# Fitting a nanobody to holo-[acyl-carrier-protein] synthase

A lone glutamate sits among the basic and hydrophobic side chains of this site on the target, holo-[acyl-carrier-protein] synthase from an unclassified Parcubacteria group organism. All structures and binding effects here are computed predictions, not laboratory results.

Target sequence: MKSIGIDIVEVKRFRNVPYKKGSVFYSKIFSDAEIKYCLSKDDPYPHFAARFAAKEAVLKCLKSTIYKIKEVEILNDKKGVPFVRLHGRKSLVVSRFLISLSHTKDQAAAIAFLQ

Starting nanobody: QVQLQESGGGLVQAGGSLRLSCAASERDFRYYVVGWFRQGPGKEREFAAAIDLDSGRTYYADSVKGRFTISRDNDKNTVYLQMNSLKPDDTAVYYCAASVTSAWGFRRSLDAIDYWGQGTQVTVSS

Predicted complex (target, then binder):
Amino acid sequence: MKSIGIDIVEVKRFRNVPYKKGSVFYSKIFSDAEIKYCLSKDDPYPHFAARFAAKEAVLKCLKSTIYKIKEVEILNDKKGVPFVRLHGRKSLVVSRFLISLSHTKDQAAAIAFLQ
Amino acid sequence: QVQLQESGGGLVQAGGSLRLSCAASERDFRYYVVGWFRQGPGKEREFAAAIDLDSGRTYYADSVKGRFTISRDNDKNTVYLQMNSLKPDDTAVYYCAASVTSAWGFRRSLDAIDYWGQGTQVTVSS
Repeated sequence: MKSIGIDIVEVKRFRNVPYKKGSVFYSKIFSDAEIKYCLSKDDPYPHFAARFAAKEAVLKCLKSTIYKIKEVEILNDKKGVPFVRLHGRKSLVVSRFLISLSHTKDQAAAIAFLQ
Repeated sequence: QVQLQESGGGLVQAGGSLRLSCAASERDFRYYVVGWFRQGPGKEREFAAAIDLDSGRTYYADSVKGRFTISRDNDKNTVYLQMNSLKPDDTAVYYCAASVTSAWGFRRSLDAIDYWGQGTQVTVSS
């Protein structure tokens, strides 16, 4: 069944809780790979916010909310194109999602489409 | 880690009021969705109310809408549930819950909840 999800997130949600190694807050939301990717950026907080928005958009597409937000990984291929991996279950679900992310200094948005 | 401590439960007559409190131990608490679930005798734990601490938006189950009000005090890292016009069917253990997920996820799945309080008993007599 086709589905669409959208989410908007204020960047301050992450900027006001600066990342520290061992952060429980960040580790509840992001995988190690996602954290590494965001921290590679000059300003990581818009990227954290955009990934959060994408995870939420994906969860809104899903018929069941059995996934924790961390289990919805937003990754990039070698060309920088974002894609979805659901932790430990189905590669087919990964191939069925189309996602797009965008951000400013202050806000991030994402849309997810489940084909 | 977030530690959640509920208070304010007790025995009350039908039609009466109670105010529950949920205090959090962490400074980063303000960026969570926080709310209340309840579990009546022989029932599953169900969503009652939530507040997104960042935006201030509130959400209610249909069964409590208009009678319960959730609010926050950011200075005290505390969320309140004002329960008015109480009915015997409101009798339950009330659990404070917190999650980094959105309010949408918070309301739809117990699996989305990151932290649970110990629970406080609310008993509404006829």

Residues are numbered sequentially along each chain, without an antibody scheme. Each round swaps nanobody residues in the current lead, initially the starting design.

## Round 1: Y31E+R108H

Q: In CDR1, Tyr31 rests against target Arg13, Val17 and Phe25; in CDR3, Arg108 grazes target Thr65. How do glutamate and histidine fare?

A: The variant is a poorer predicted binder, with no reliable pose. Losing the aromatic ring may matter, but neither swap is isolated.

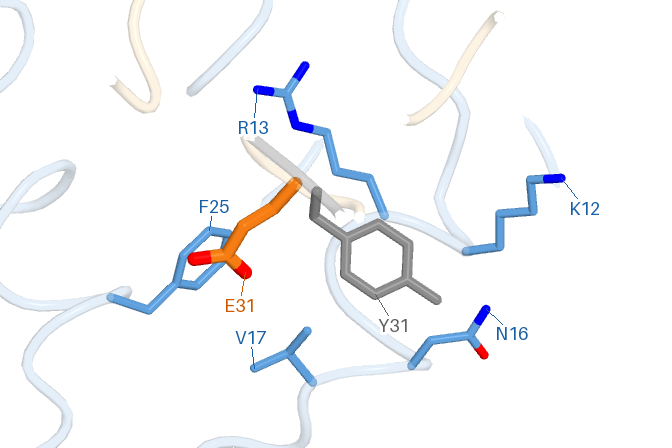
Y31E is laid onto the earlier design's pose, with the old side chain gray, the new orange, and target residues including Arg13, Val17 and Phe25 blue. Here and below, any dashes link polar atoms that lie close in one sampled model; the text counts only contacts that most of the models share.

## Round 2: R108F+D111G

Q: Within CDR3, Arg108 brushes target Thr65, and Asp111 makes a backbone hydrogen bond to target Lys68. What do phenylalanine and glycine do?

A: The calculation disfavors them, leaving their contacts uncertain. Glycine might loosen the loop, though either swap could be responsible.

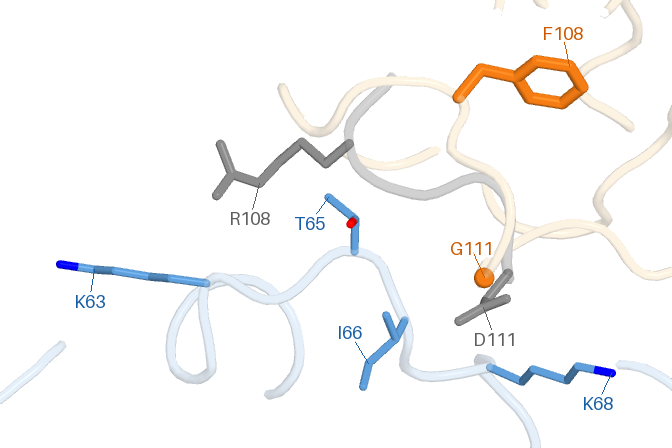
R108F+D111G appears with target Thr65, Ile66 and Lys68.

## Round 3: T101V

Q: Thr101 in CDR3 hydrogen-bonds to target Glu56, the site's glutamate. What happens with similarly shaped valine?

A: The swap is predicted to be harmful. No dependable structure emerges, but valine plausibly keeps branched bulk beside the carboxylate without a compensating hydrogen bond.

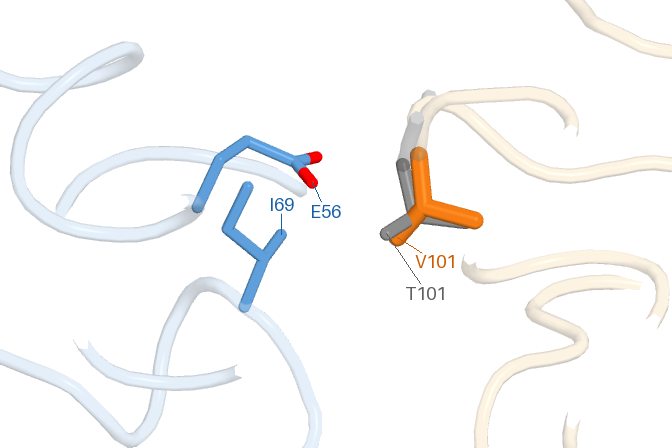
T101V is shown with target Glu56 and Ile69.

## Round 4: S109G+D114L

Q: CDR3's Ser109 touches target Thr65 and hydrogen-bonds to its backbone, while Asp114 lies against target Lys28. How do glycine and leucine compare?

A: They are inferior by the score, and the pose is unresolved. Removing either a hydroxyl or a negative charge near lysine could explain this.

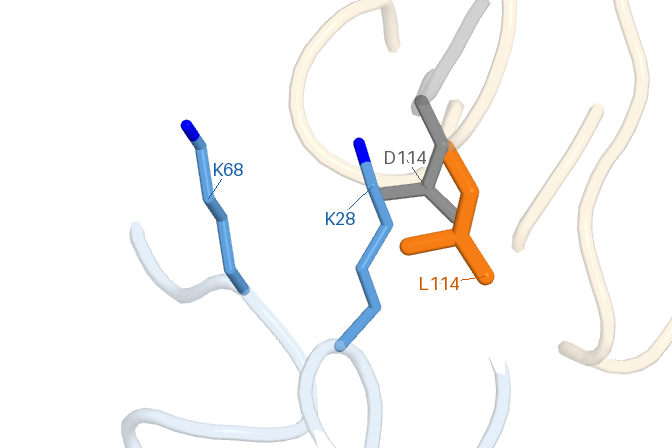
D114L appears with target Lys28 and Lys68.

## Round 5: T101I+A112S

Q: Thr101 bonds to target Glu56, and Ala112, also in CDR3, skims target Lys68. What follows from isoleucine and serine?

A: A poorer predicted binder results. Its contacts are unclear; isoleucine may crowd the glutamate, but serine's share is unknown.

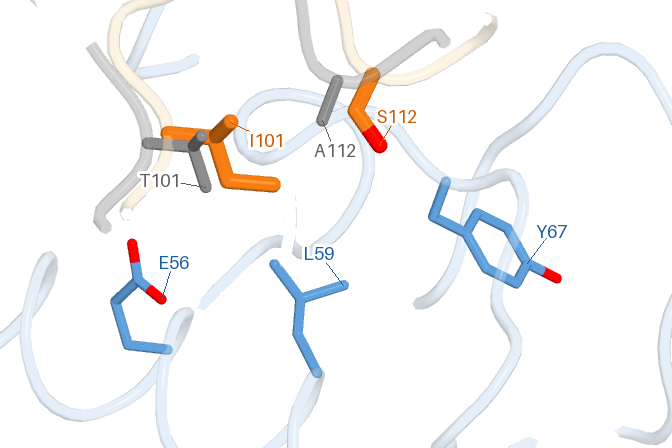
T101I+A112S is drawn with target Glu56, Leu59 and Tyr67.

## Round 6: Y31V

Q: Tyr31 covers target Arg13, Val17 and Phe25. How does a smaller hydrophobic residue perform?

A: Valine is disfavored by the calculation. The variant cannot be placed reliably, but valine probably covers less of this patch than a ring does.

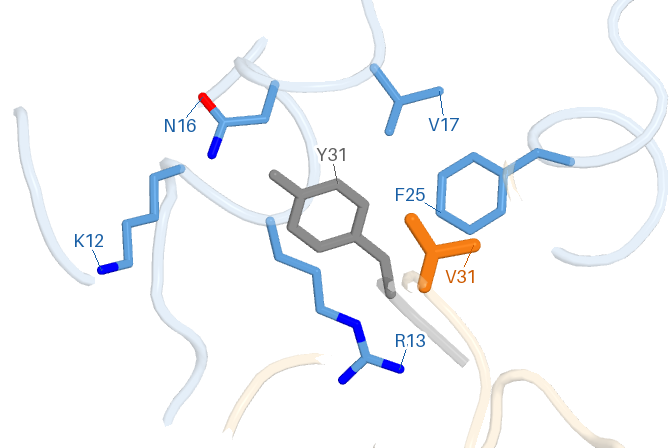
Y31V appears with target Arg13, Val17 and Phe25.

## Round 7: S102I

Q: CDR3's Ser102 hydrogen-bonds to target Glu56 through backbone and side chain. What does isoleucine change?

A: This design is inferior by the score. Its geometry is uncertain, though replacing a hydroxyl with bulky hydrocarbon likely deprives the carboxylate of a partner.

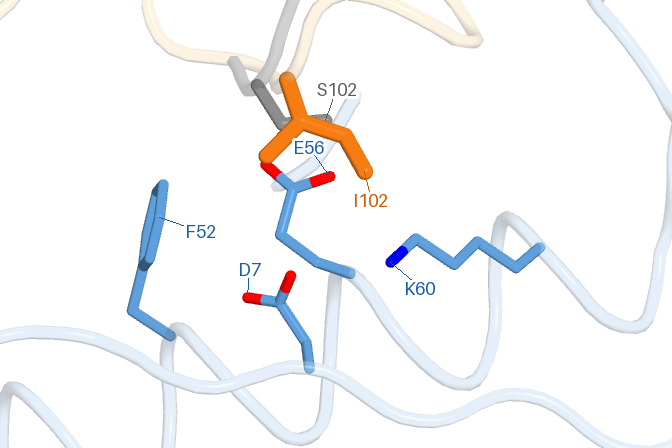
S102I is shown with target Phe52, Glu56 and Lys60.

## Round 8: W104D

Q: Trp104 in CDR3 leans on target Leu59, Lys60 and Thr65. How does aspartate fare near that lysine?

A: It is predicted to be harmful, and no trustworthy pose results. Charge attraction presumably cannot replace tryptophan's broad packing surface.

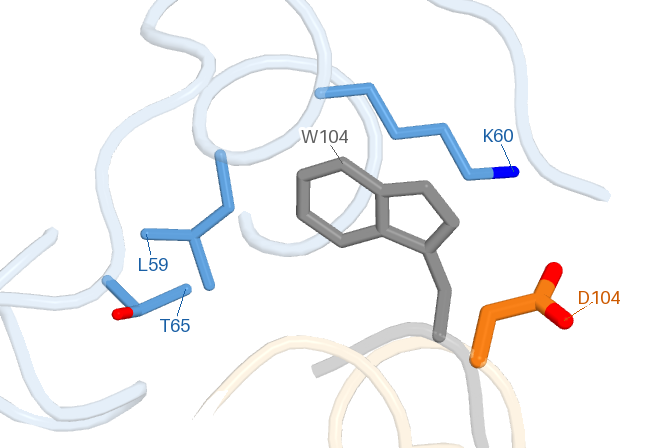
W104D appears with target Leu59, Lys60 and Thr65.

## Round 9: T101E+S109D

Q: The nanobody's Thr101 and Ser109 hydrogen-bond to target Glu56 and the Thr65 backbone, respectively. What if both become acidic?

A: The calculation disfavors the pair. With the contacts undetermined, repulsion from Glu56 and loss of hydrogen-bond donors are both plausible causes.

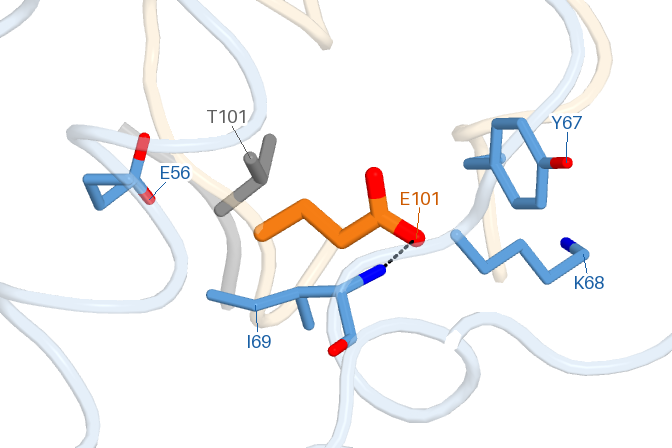
T101E is drawn with target Glu56, Lys68 and Ile69.

## Round 10: V100L

Q: CDR3's Val100 nestles against target Lys28 and Ile29, with a backbone hydrogen bond to Arg13. What does an extra carbon do?

A: Leucine gives a poorer predicted binder. Its placement is unsettled, but the space may suit valine's compact shape.

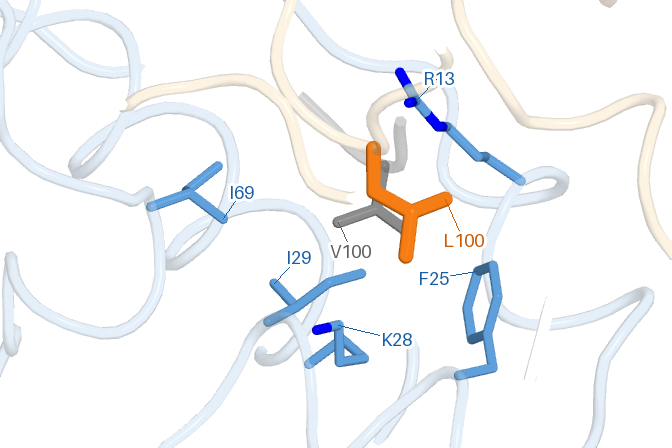
V100L appears with target Arg13, Phe25, Lys28 and Ile29.

## Round 11: Y32N

Q: Tyr32 in CDR1 only brushes target Phe25. How does asparagine compare?

A: It is inferior by the score, without a dependable pose. The faint original contact does not explain the loss.

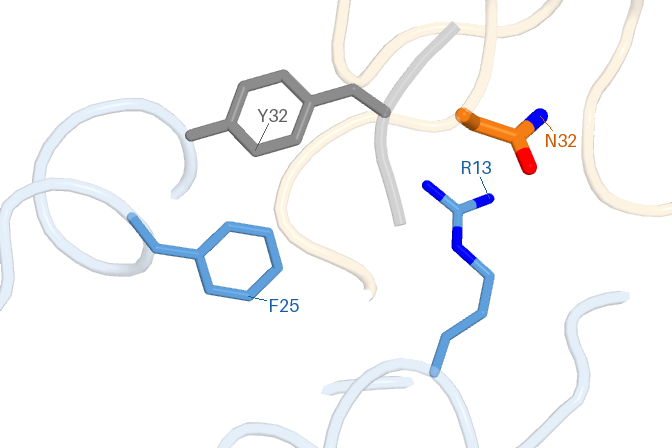
Y32N is shown with target Arg13 and Phe25.

## Round 12: Y31F

Q: Tyr31 meets target Arg13, Val17 and Phe25. What happens without its hydroxyl?

A: The swap is predicted to be harmless but offers no clear gain, so the current lead stays. Although the pose is uncertain, the contrast with valine suggests that the ring is what matters.

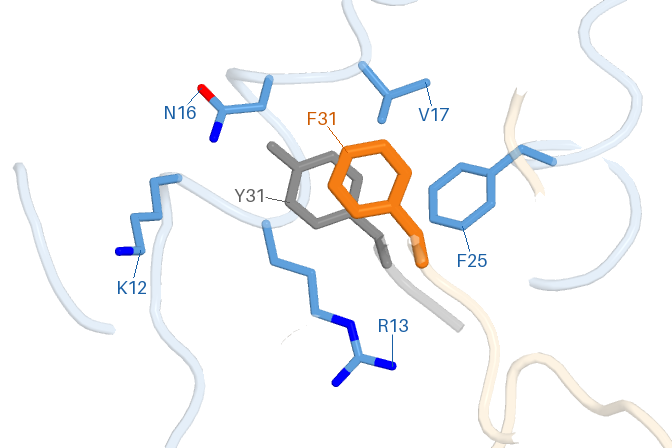
Y31F appears with target Arg13, Val17 and Phe25.

## Round 13: D111N

Q: Asp111 engages target Lys68 through a backbone hydrogen bond. How does its neutral amide counterpart fare?

A: The variant is a better predicted binder and becomes the current lead. Asn111 keeps that bond and adds packing against target Ile66, perhaps because an amide sheds water beside a hydrophobic residue more easily than a carboxylate does.

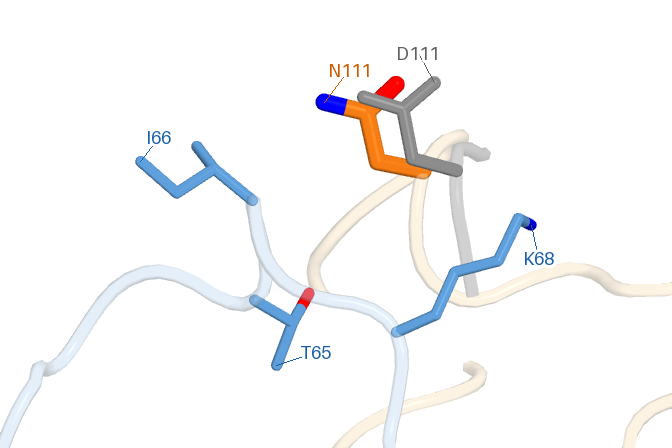
D111N is drawn with target Thr65, Ile66 and Lys68.

## Round 14: Y32L+S102D

Q: In the current lead, Tyr32 rests on target Phe25, and Ser102 bonds to target Glu56. What do leucine and aspartate do?

A: They are strongly disfavored by the calculation, and no reliable arrangement emerges. Aspartate probably repels Glu56, though losing the ring may contribute.

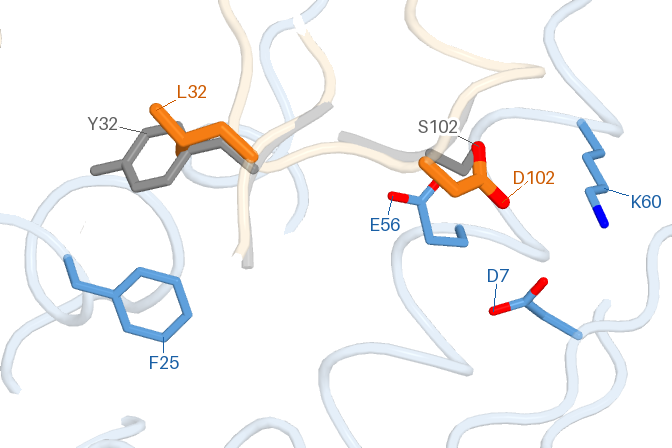
Y32L+S102D appears with target Phe25, Glu56 and Lys60.

## Round 15: Y31R+S109D

Q: Tyr31 now contacts target Val17 and Phe25 and hydrogen-bonds to Arg13 and Asn16; the nanobody's Ser109 bonds to target Thr65. How do arginine and aspartate compare?

A: Together they are predicted to be harmful. Their contacts are unknown, but arginine could repel Arg13, and aspartate lacks serine's donor hydroxyl.

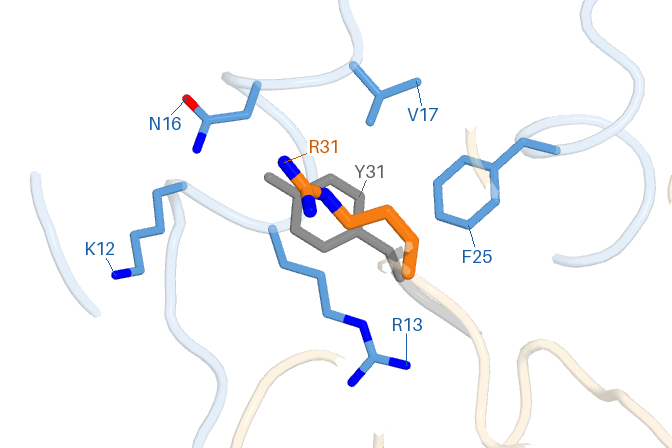
Y31R is shown with target Arg13, Asn16, Val17 and Phe25.

## Round 16: D28Y+T101A

Q: CDR1's Asp28 lies against target Val17, while Thr101 hydrogen-bonds to target Glu56. What follows from tyrosine and alanine?

A: This is a far better predicted binder, and both swaps join D111N in the current lead. Tyr28 retains the Val17 contact, Ala101 trades the Glu56 bond for packing against target Ile69, and Tyr31 loses its packing on target Arg13. A ring may suit hydrophobic Val17 better than a charge does, and alanine may fit where larger replacements could not. Neither swap can take sole credit.

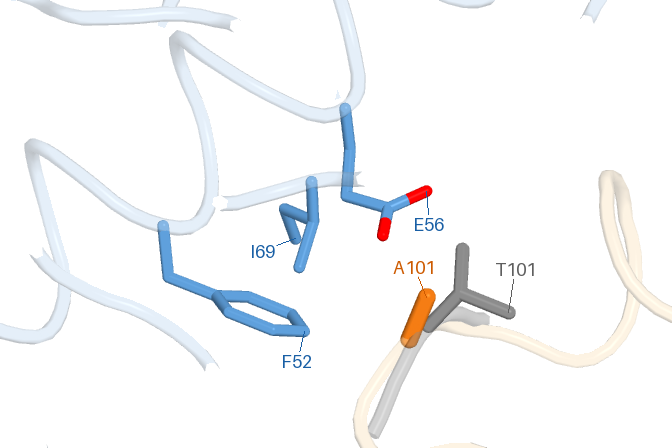
T101A appears with target Phe52, Glu56 and Ile69.

## Round 17: G105T+Y115E

Q: In CDR3, Gly105 has no persistent target contact, and Tyr115 leans on target Lys28. How do threonine and glutamate perform?

A: The pair is superior by the score and is carried forward. Thr105 hydrogen-bonds to target Glu56, and Glu115 forms a salt bridge with Lys28, which the nanobody's Tyr32 now also touches. Meanwhile, Trp104 loses contact with target Leu59, and Ser109 loses its bond to the side chain of target Thr65. The new pairings likely outweigh these losses, though their contributions cannot be separated.

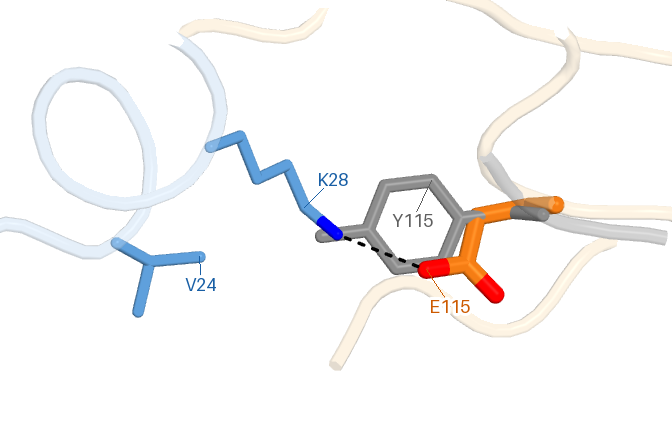
Y115E is drawn with target Val24 and Lys28.

## Round 18: Y31I+Y32L

Q: Tyr31 covers target Val17 and Phe25, while Tyr32 meets target Phe25 and Lys28. What if both become aliphatic?

A: The result is a poorer predicted binder. Ile31 keeps Phe25 and gains a backbone hydrogen bond to target Arg13, but loses Val17. Leu32 makes no lasting contact, and Ala101 leaves target Ile69. Branched chains seem to cover this surface less well than rings.

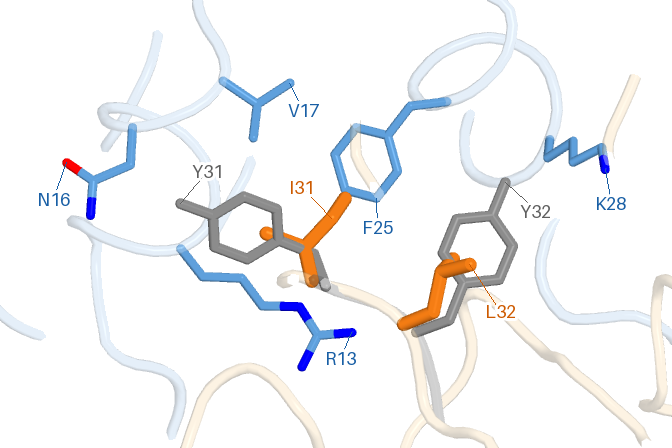
Y31I+Y32L appears with target Arg13, Val17, Phe25 and Lys28.

## The final design: D28Y+T101A+G105T+D111N+Y115E

The best design overall comes from round 17 and is a far better predicted binder than the start, with a confidently modelled interface.

Final sequence: QVQLQESGGGLVQAGGSLRLSCAASERYFRYYVVGWFRQGPGKEREFAAAIDLDSGRTYYADSVKGRFTISRDNDKNTVYLQMNSLKPDDTAVYYCAASVASAWTFRRSLNAIDEWGQGTQVTVSS

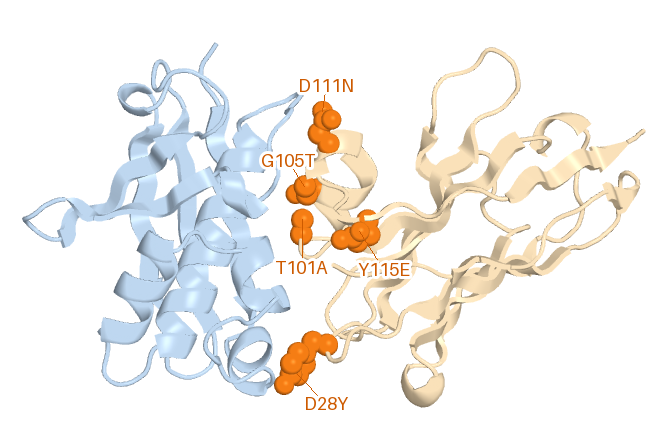
The final complex shows the target in pale blue and the nanobody in pale orange, with side chains that differ from the start as orange spheres.

## What this target wants

Around target Glu56, the predictions favor small hydroxyl donors, Ser102 and Thr105, with compact Ala101 against target Ile69. Along the target's Val17 and Phe25 patch, they favor aromatic rings at nanobody positions 28, 31 and 32.

Elsewhere, the favored design sets Val100 against target Phe25, Lys28 and Ile29, broad Trp104 against target Lys60, and acidic Glu115 beside target Lys28. Neutral, polar Ser109 and Asn111 hold the target loop from Thr65 to Lys68. Support for Tyr28, Ala101, Thr105, Ser109 and Glu115 comes only from paired swaps.

The predictions argue against acids or branched hydrophobic side chains at nanobody positions 101 and 102, leucine at 100, and giving up the rings at 31, 32 or 104.